Changing a nanobody against a Tolumonas DUF2835 family protein

The nanobody covers a patch of beta strand and an adjoining loop on its target, a DUF2835 family protein from Tolumonas. This surface offers exposed backbone, nonpolar side chains and positively charged arginines. All structures and statements about binding here come from computation, with no experimental data behind them.

Target sequence: MNVFMIYTFRIDISSDDVLKFYQGTLEAISVVSEQGARLQFPFYHLRPFISKIGIKGRFRMVIDTDNRISVIEQIS

Starting nanobody: QVQLVESGGGLVRTGGSLRLSCAASGSIPSDALMKWYRQAPGLQREWIATITSEGLIYYASSVEGRFTGSRENEETVYLYLNNLEPEDTAVYYCEVREPRTGRSYWGQGTQVTVSS

Folding the sequences together gives this model.
Amino acid sequence: MNVFMIYTFRIDISSDDVLKFYQGTLEAISVVSEQGARLQFPFYHLRPFISKIGIKGRFRMVIDTDNRISVIEQIS
Amino acid sequence: QVQLVESGGGLVRTGGSLRLSCAASGSIPSDALMKWYRQAPGLQREWIATITSEGLIYYASSVEGRFTGSRENEETVYLYLNNLEPEDTAVYYCEVREPRTGRSYWGQGTQVTVSS
Repeated sequence: MNVFMIYTFRIDISSDDVLKFYQGTLEAISVVSEQGARLQFPFYHLRPFISKIGIKGRFRMVIDTDNRISVIEQIS
Repeated sequence: QVQLVESGGGLVRTGGSLRLSCAASGSIPSDALMKWYRQAPGLQREWIATITSEGLIYYASSVEGRFTGSRENEETVYLYLNNLEPEDTAVYYCEVREPRTGRSYWGQGTQVTVSS
């Protein structure tokens, strides 16, 4: 795996907003990374991190040299 | 071979909005990157946004929240330009980049003119 970019960002999405994504009403997430980049990506990348309170935490996204998301992981 | 046609440009007042379209045709790789650039007179071409085949979009800091990209399908992407200012006046270009070969294809561009 060849790394092109690493972004970190916080997510704080209520359970109501998670429901909208789960029901297909909203399909994408927009964040501003700690590196200052504005990112937009499909919600399905965050499905593993859903809890009863929604999605809350700090995440790392690794972009490979083919501009694919190779990893999204919760780091806190 | 890939052909690109940008459209949606025009004359708009400060604070206005436009939707630009990029329609690709031909032998488009399913993993192709689609990118937006702009070029103002006398300046070098400036990267604005990249839209990947899996739907990741990332933006240049210079457009800071005013521009939003979207991908309708493998052949068509949009760039929504909001809260436009005279400094946004430029020819806007779309690029399709083949990841495996590194080959790039460009459209002829669409003119955006923002009046005060």

Residues are numbered sequentially along each chain, without an antibody numbering scheme.

At the start, the binder's CDR2 loop supplies most of the interface. Its Ile57 and Tyr59 lie along the target strand bearing Arg38 and Gln40, while its Leu56 rests on target Ile63 and Ile69. Binder Leu33, Thr52 and Tyr58 meet Asn67 in the target loop, and binder Asp31 and Glu54 meet the neighboring Arg68. Each mutant is made from the best design so far and compared with it.

1. Changing binder Tyr59 to Ser, in CDR2, is predicted to be deleterious. The tyrosine lies against target Arg38 and hydrogen bonds to Gln40. Serine keeps a hydroxyl but probably lacks the reach to do both jobs. The mutant cannot be placed reliably on the target, and Tyr59 stays.

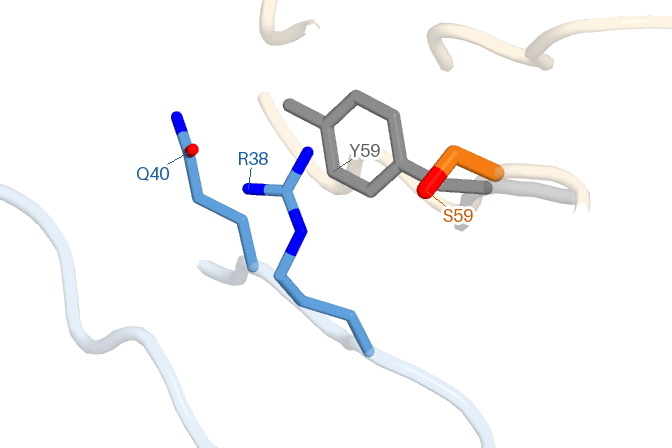
Tyr59 to Ser, overlaid on the earlier design's pose, with the old side chain in gray, the new one in orange and target Arg38 and Gln40 in blue. Each close-up shows one of several predicted models, with close polar atoms joined by dashes; the description keeps to bonds found in a majority of the models.

2. With Ile57 to Thr, also in CDR2, the nanobody is expected to be a weaker binder. Ile57 forms a backbone-to-backbone hydrogen bond with target Gln40 and leans its side chain on that residue. Threonine is similarly branched but smaller and more polar, so it may cover Gln40 less well. Its placement is uncertain, and the change is dropped.

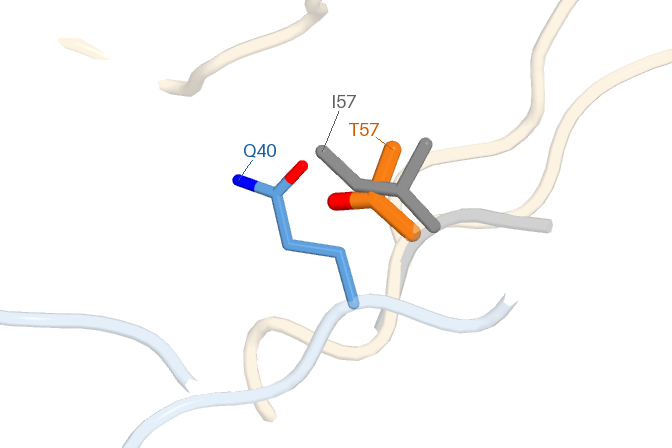
Ile57 to Thr, shown with target Gln40.

3. The predicted effect of Tyr58 to Ile, the next CDR2 position, is positive. Tyrosine hydrogen bonds to target Asn67, whereas isoleucine sits against target Leu39. Burying nonpolar surface may be worth more here than a hydrogen bond that water could also supply. This mutant becomes the best design so far.

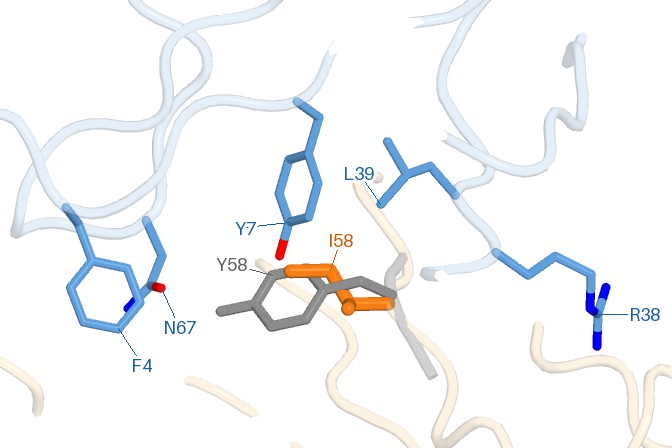
Tyr58 to Ile, with target Tyr7, Leu39 and Asn67 among the residues drawn.

4. Tyr59 to Val gives what is expected to be a weaker binder. In the Ile58 design, Tyr59 pairs its backbone with target Arg38 in addition to its side-chain contacts with Arg38 and Gln40. Valine suits strands but is short and has no hydroxyl, which may explain the result, although no dependable pose emerges. Tyrosine is retained.

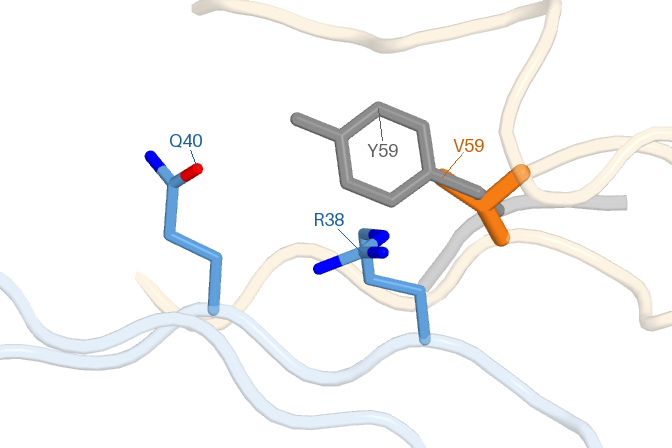
Tyr59 to Val, shown with target Arg38 and Gln40.

5. Changing Leu56 to Lys in CDR2 is predicted to be strongly deleterious. Leucine nestles against target Ile63 and Ile69. The model does not settle on a pose for the mutant, but putting a charge among these nonpolar side chains would plausibly cost hydration with little in return. The change is discarded.

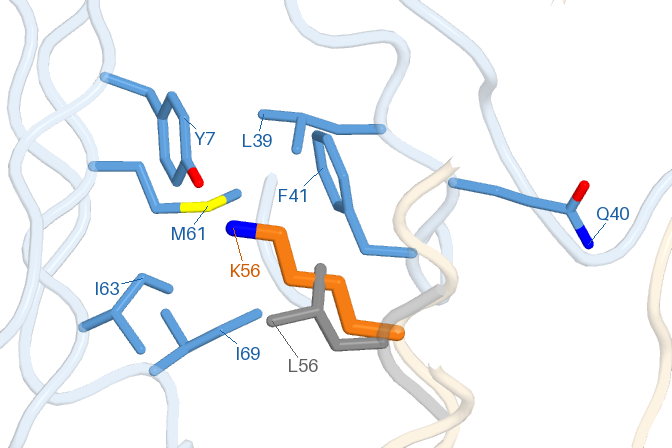
Leu56 to Lys, overlaid on the earlier design's pose, near target Phe41, Met61, Ile63 and Ile69.

6. For Leu56 to Phe, the predicted effect is negative. Phenylalanine preserves the nonpolar character that suits target Ile63 and Ile69, yet the mutant has no trustworthy placement. A larger, flat ring may fit poorly where branched leucine sits, so Leu56 remains.

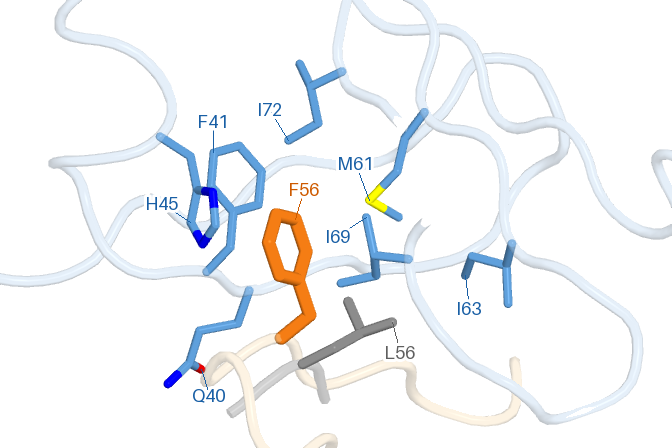
Leu56 to Phe, with target residues including Phe41, Met61, Ile63 and Ile69.

7. The Ile58 to Thr mutant is expected to bind more weakly. Threonine retains the branching of isoleucine but would present a hydroxyl and less hydrocarbon to target Leu39. Although its pose is uncertain, the result supports the idea that nonpolar contact matters here. Ile58 is kept.

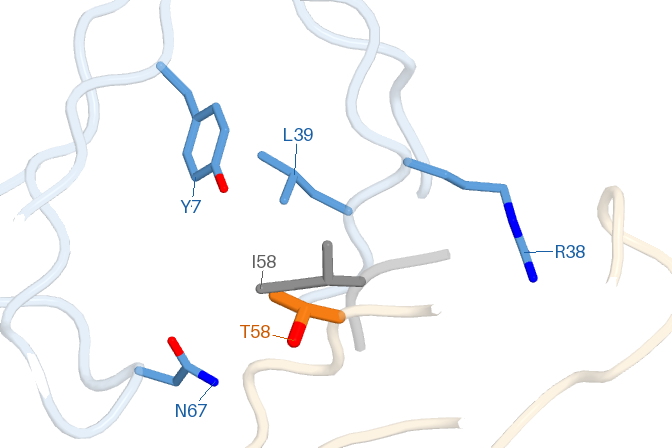
Ile58 to Thr, shown with target Tyr7, Arg38, Leu39 and Asn67.

8. Leu56 to Ala is predicted to be deleterious. A methyl group is probably too short to replace leucine against target Ile63 and Ile69, and no reliable pose is found. Taken with lysine and phenylalanine, this suggests that the site selects for size and shape as well as nonpolar character. Leucine stays.

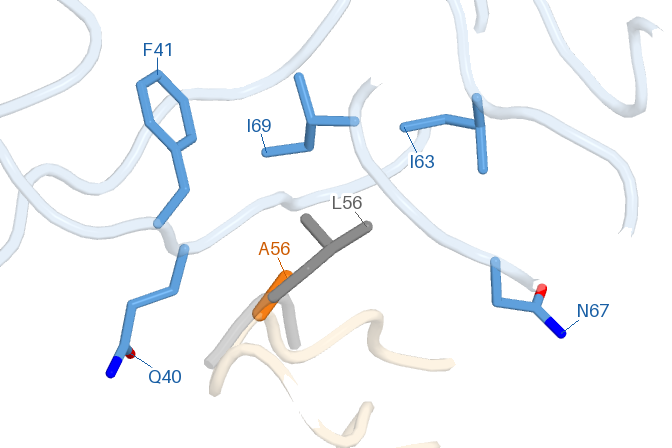
Leu56 to Ala, overlaid on the earlier design's pose, near target Phe41, Ile63 and Ile69.

9. Replacing Tyr59 with Gln has a strongly negative predicted effect. Glutamine can hydrogen bond, but its flexible chain offers no aromatic face to lay against target Arg38. That may contribute, though without a reliable pose the size of the drop is unexplained. The change is not kept.

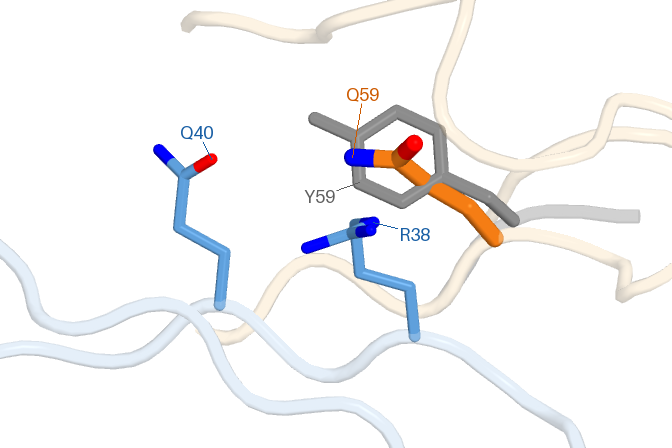
Tyr59 to Gln, shown with target Arg38 and Gln40.

10. With Ile57 to Tyr, the nanobody is expected to be a much stronger binder. The backbone bond to target Gln40 survives, while the side-chain contact with it disappears, as does the hydrogen bond from binder Tyr59 to Gln40. Elsewhere, binder Ile58 gains contact with target Tyr7, and framework Ser61 with target Gly36. The gain may therefore come from a reseating of the binder, since the new ring's own contacts do not explain it. This is now the best design so far.

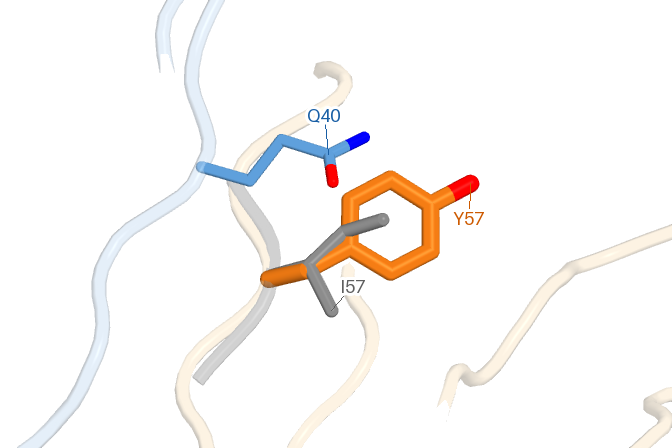
Ile57 to Tyr, shown with target Gln40.

11. Tyr59 to Ser, now alongside Tyr57 and Ile58, is predicted to be deleterious. Serine maintains the backbone pairing with target Arg38 and adds a hydrogen bond to that residue's backbone, but the ring's contact is gone. Binder Tyr57 and Gly65 also reach Arg38, and Ile58 reaches target Ile63. These additions apparently fail to make up for the ring, so Tyr59 remains.

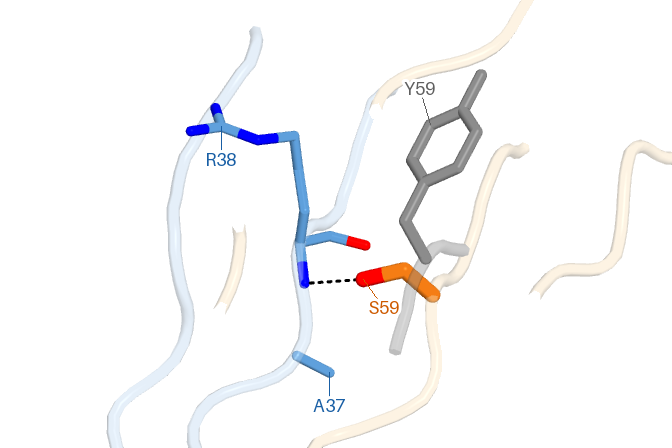
Tyr59 to Ser, shown with target Ala37 and Arg38.

12. The predicted effect of Ile58 to Pro is strongly negative. Isoleucine touches target Tyr7 and Leu39 and lies between binder residues that pair with the target's backbone. Proline lacks an amide hydrogen and restricts the chain, so it could disturb both the strand and the nonpolar contact. The mutant's position on the target is unresolved, and it is set aside.

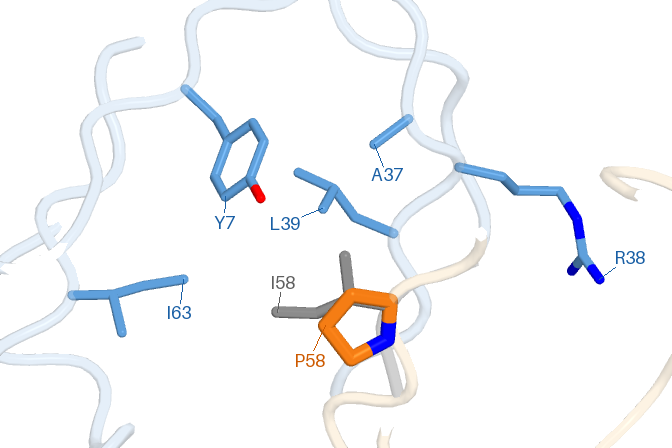
Ile58 to Pro, overlaid on the earlier design's pose, near target Tyr7, Arg38 and Leu39.

13. Changing Pro99 to Tyr, in CDR3, is predicted to be neutral. Proline only grazes target Asp66, and tyrosine makes fuller contact with it. Covering more of a charged loop residue seems to bring little benefit in this case, and Pro99 is retained.

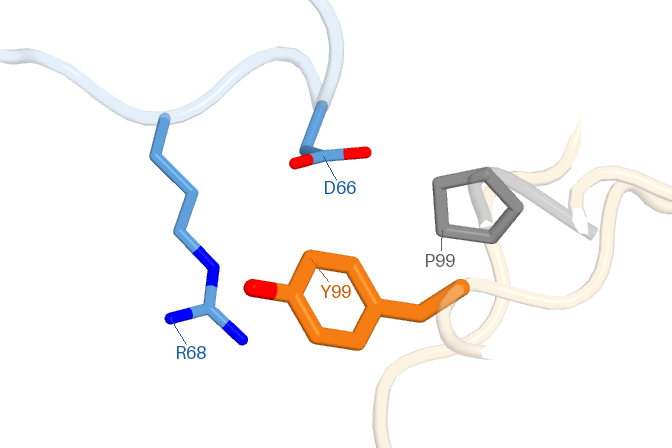
Pro99 to Tyr, shown with target Asp66 and Arg68.

14. Tyr59 to Trp is expected to make a much weaker binder. Tryptophan could in principle lie against target Arg38 as tyrosine does, but the mutant cannot be positioned with confidence. Its bulkier double ring may be hard to accommodate beside the paired backbones. The change is dropped.

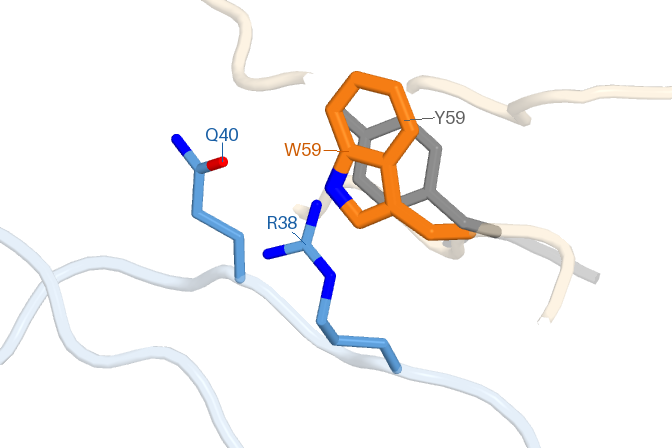
Tyr59 to Trp, shown with target Arg38 and Gln40.

15. Tyr57 to Leu is predicted to be strongly deleterious. Leucine could make the same backbone bond to target Gln40, yet it yields no dependable pose. Along with the isoleucine and threonine results, this points to a role for the tyrosine side chain that the contacts do not reveal. Tyr57 stays.

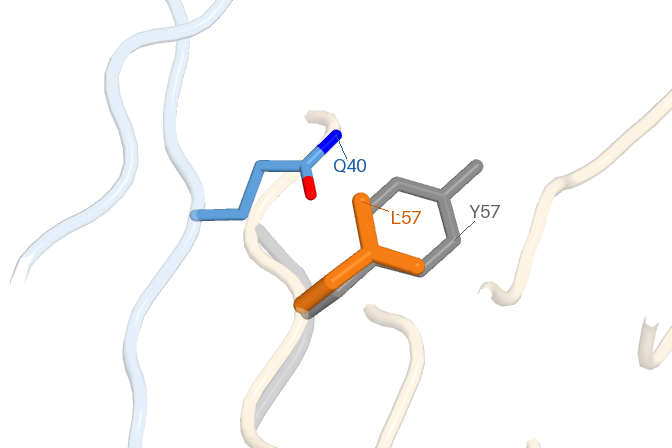
Tyr57 to Leu, shown with target Gln40.

16. For Tyr59 to Phe, the predicted effect is negative. Phenylalanine preserves both the backbone pairing and the side-chain contact with target Arg38. Binder Thr52 also meets target Asn67, Leu56 meets Phe41, and the backbone of binder Gly69 bonds to Gln40. The contacts do not account for the decline, but the missing hydroxyl evidently matters to the prediction, and tyrosine is kept.

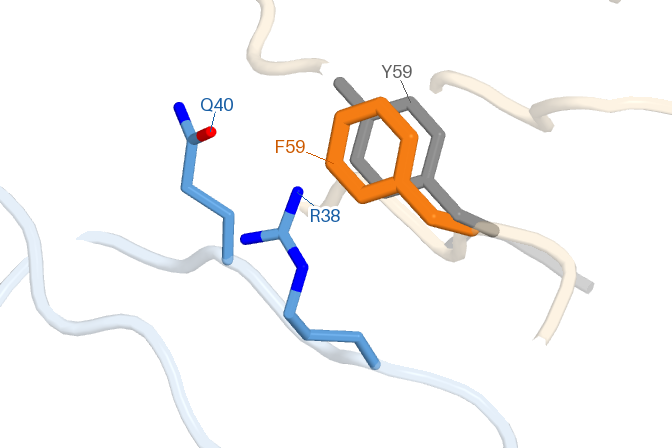
Tyr59 to Phe, shown with target Arg38 and Gln40.

17. Changing Leu33 to Ile, in CDR1, is predicted to be beneficial. Leucine touches target Asn67, while isoleucine touches both Asn67 and Asp66. The side chains are the same size, so branching closer to the backbone may simply fit this loop better. The change is carried forward.

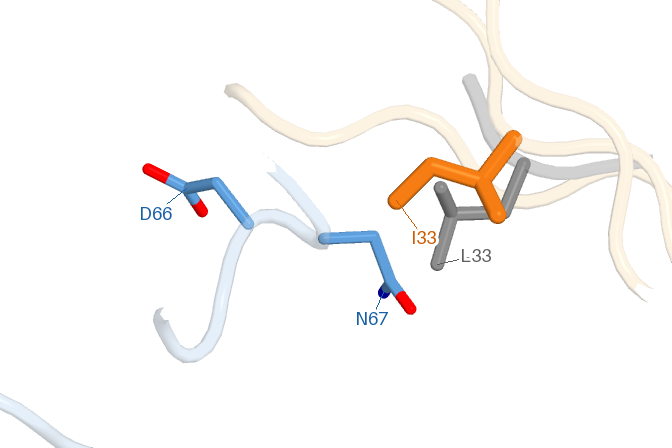
Leu33 to Ile, shown with target Asp66 and Asn67.

The best design overall combines Leu33 to Ile, Ile57 to Tyr and Tyr58 to Ile. It is expected to be a much stronger binder than the starting nanobody, though its modelled interface carries only moderate confidence.

Final nanobody: QVQLVESGGGLVRTGGSLRLSCAASGSIPSDAIMKWYRQAPGLQREWIATITSEGLYIYASSVEGRFTGSRENEETVYLYLNNLEPEDTAVYYCEVREPRTGRSYWGQGTQVTVSS

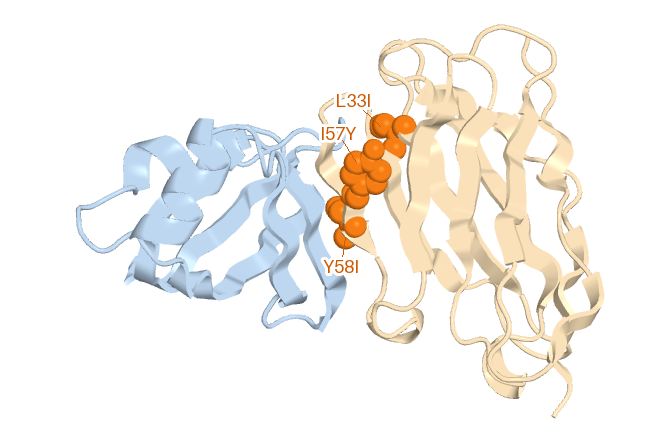
The final complex, with the target in pale blue, the binder in pale orange and the side chains that differ from the start as orange spheres.

Against this target, the predictions favor a CDR2 that pairs its backbone with target Arg38 and Gln40 through binder positions 59 and 57. Tyrosine is preferred at both, with the ring at 59 lying against Arg38. Medium-sized, branched nonpolar side chains do best beside them: Leu56 against target Met61, Ile63 and Ile69, and Ile58 against target Tyr7 and Leu39. Around this core, binder Ile33 fits against target Asp66 and Asn67, and Glu54 forms a salt bridge with target Arg68. The framework adds Ser61 against target Gly36 and a backbone hydrogen bond from Phe67 to target Arg38.

The predictions disfavor a positive charge, a ring or a very short side chain at binder position 56, threonine or proline at 58, and every tested replacement for tyrosine at 57 and 59, even the closely related Phe59. A larger side chain at 99 brings no predicted gain, so the changes to favor are those that improve the fit while preserving the backbone pairing and the nonpolar contacts beside it.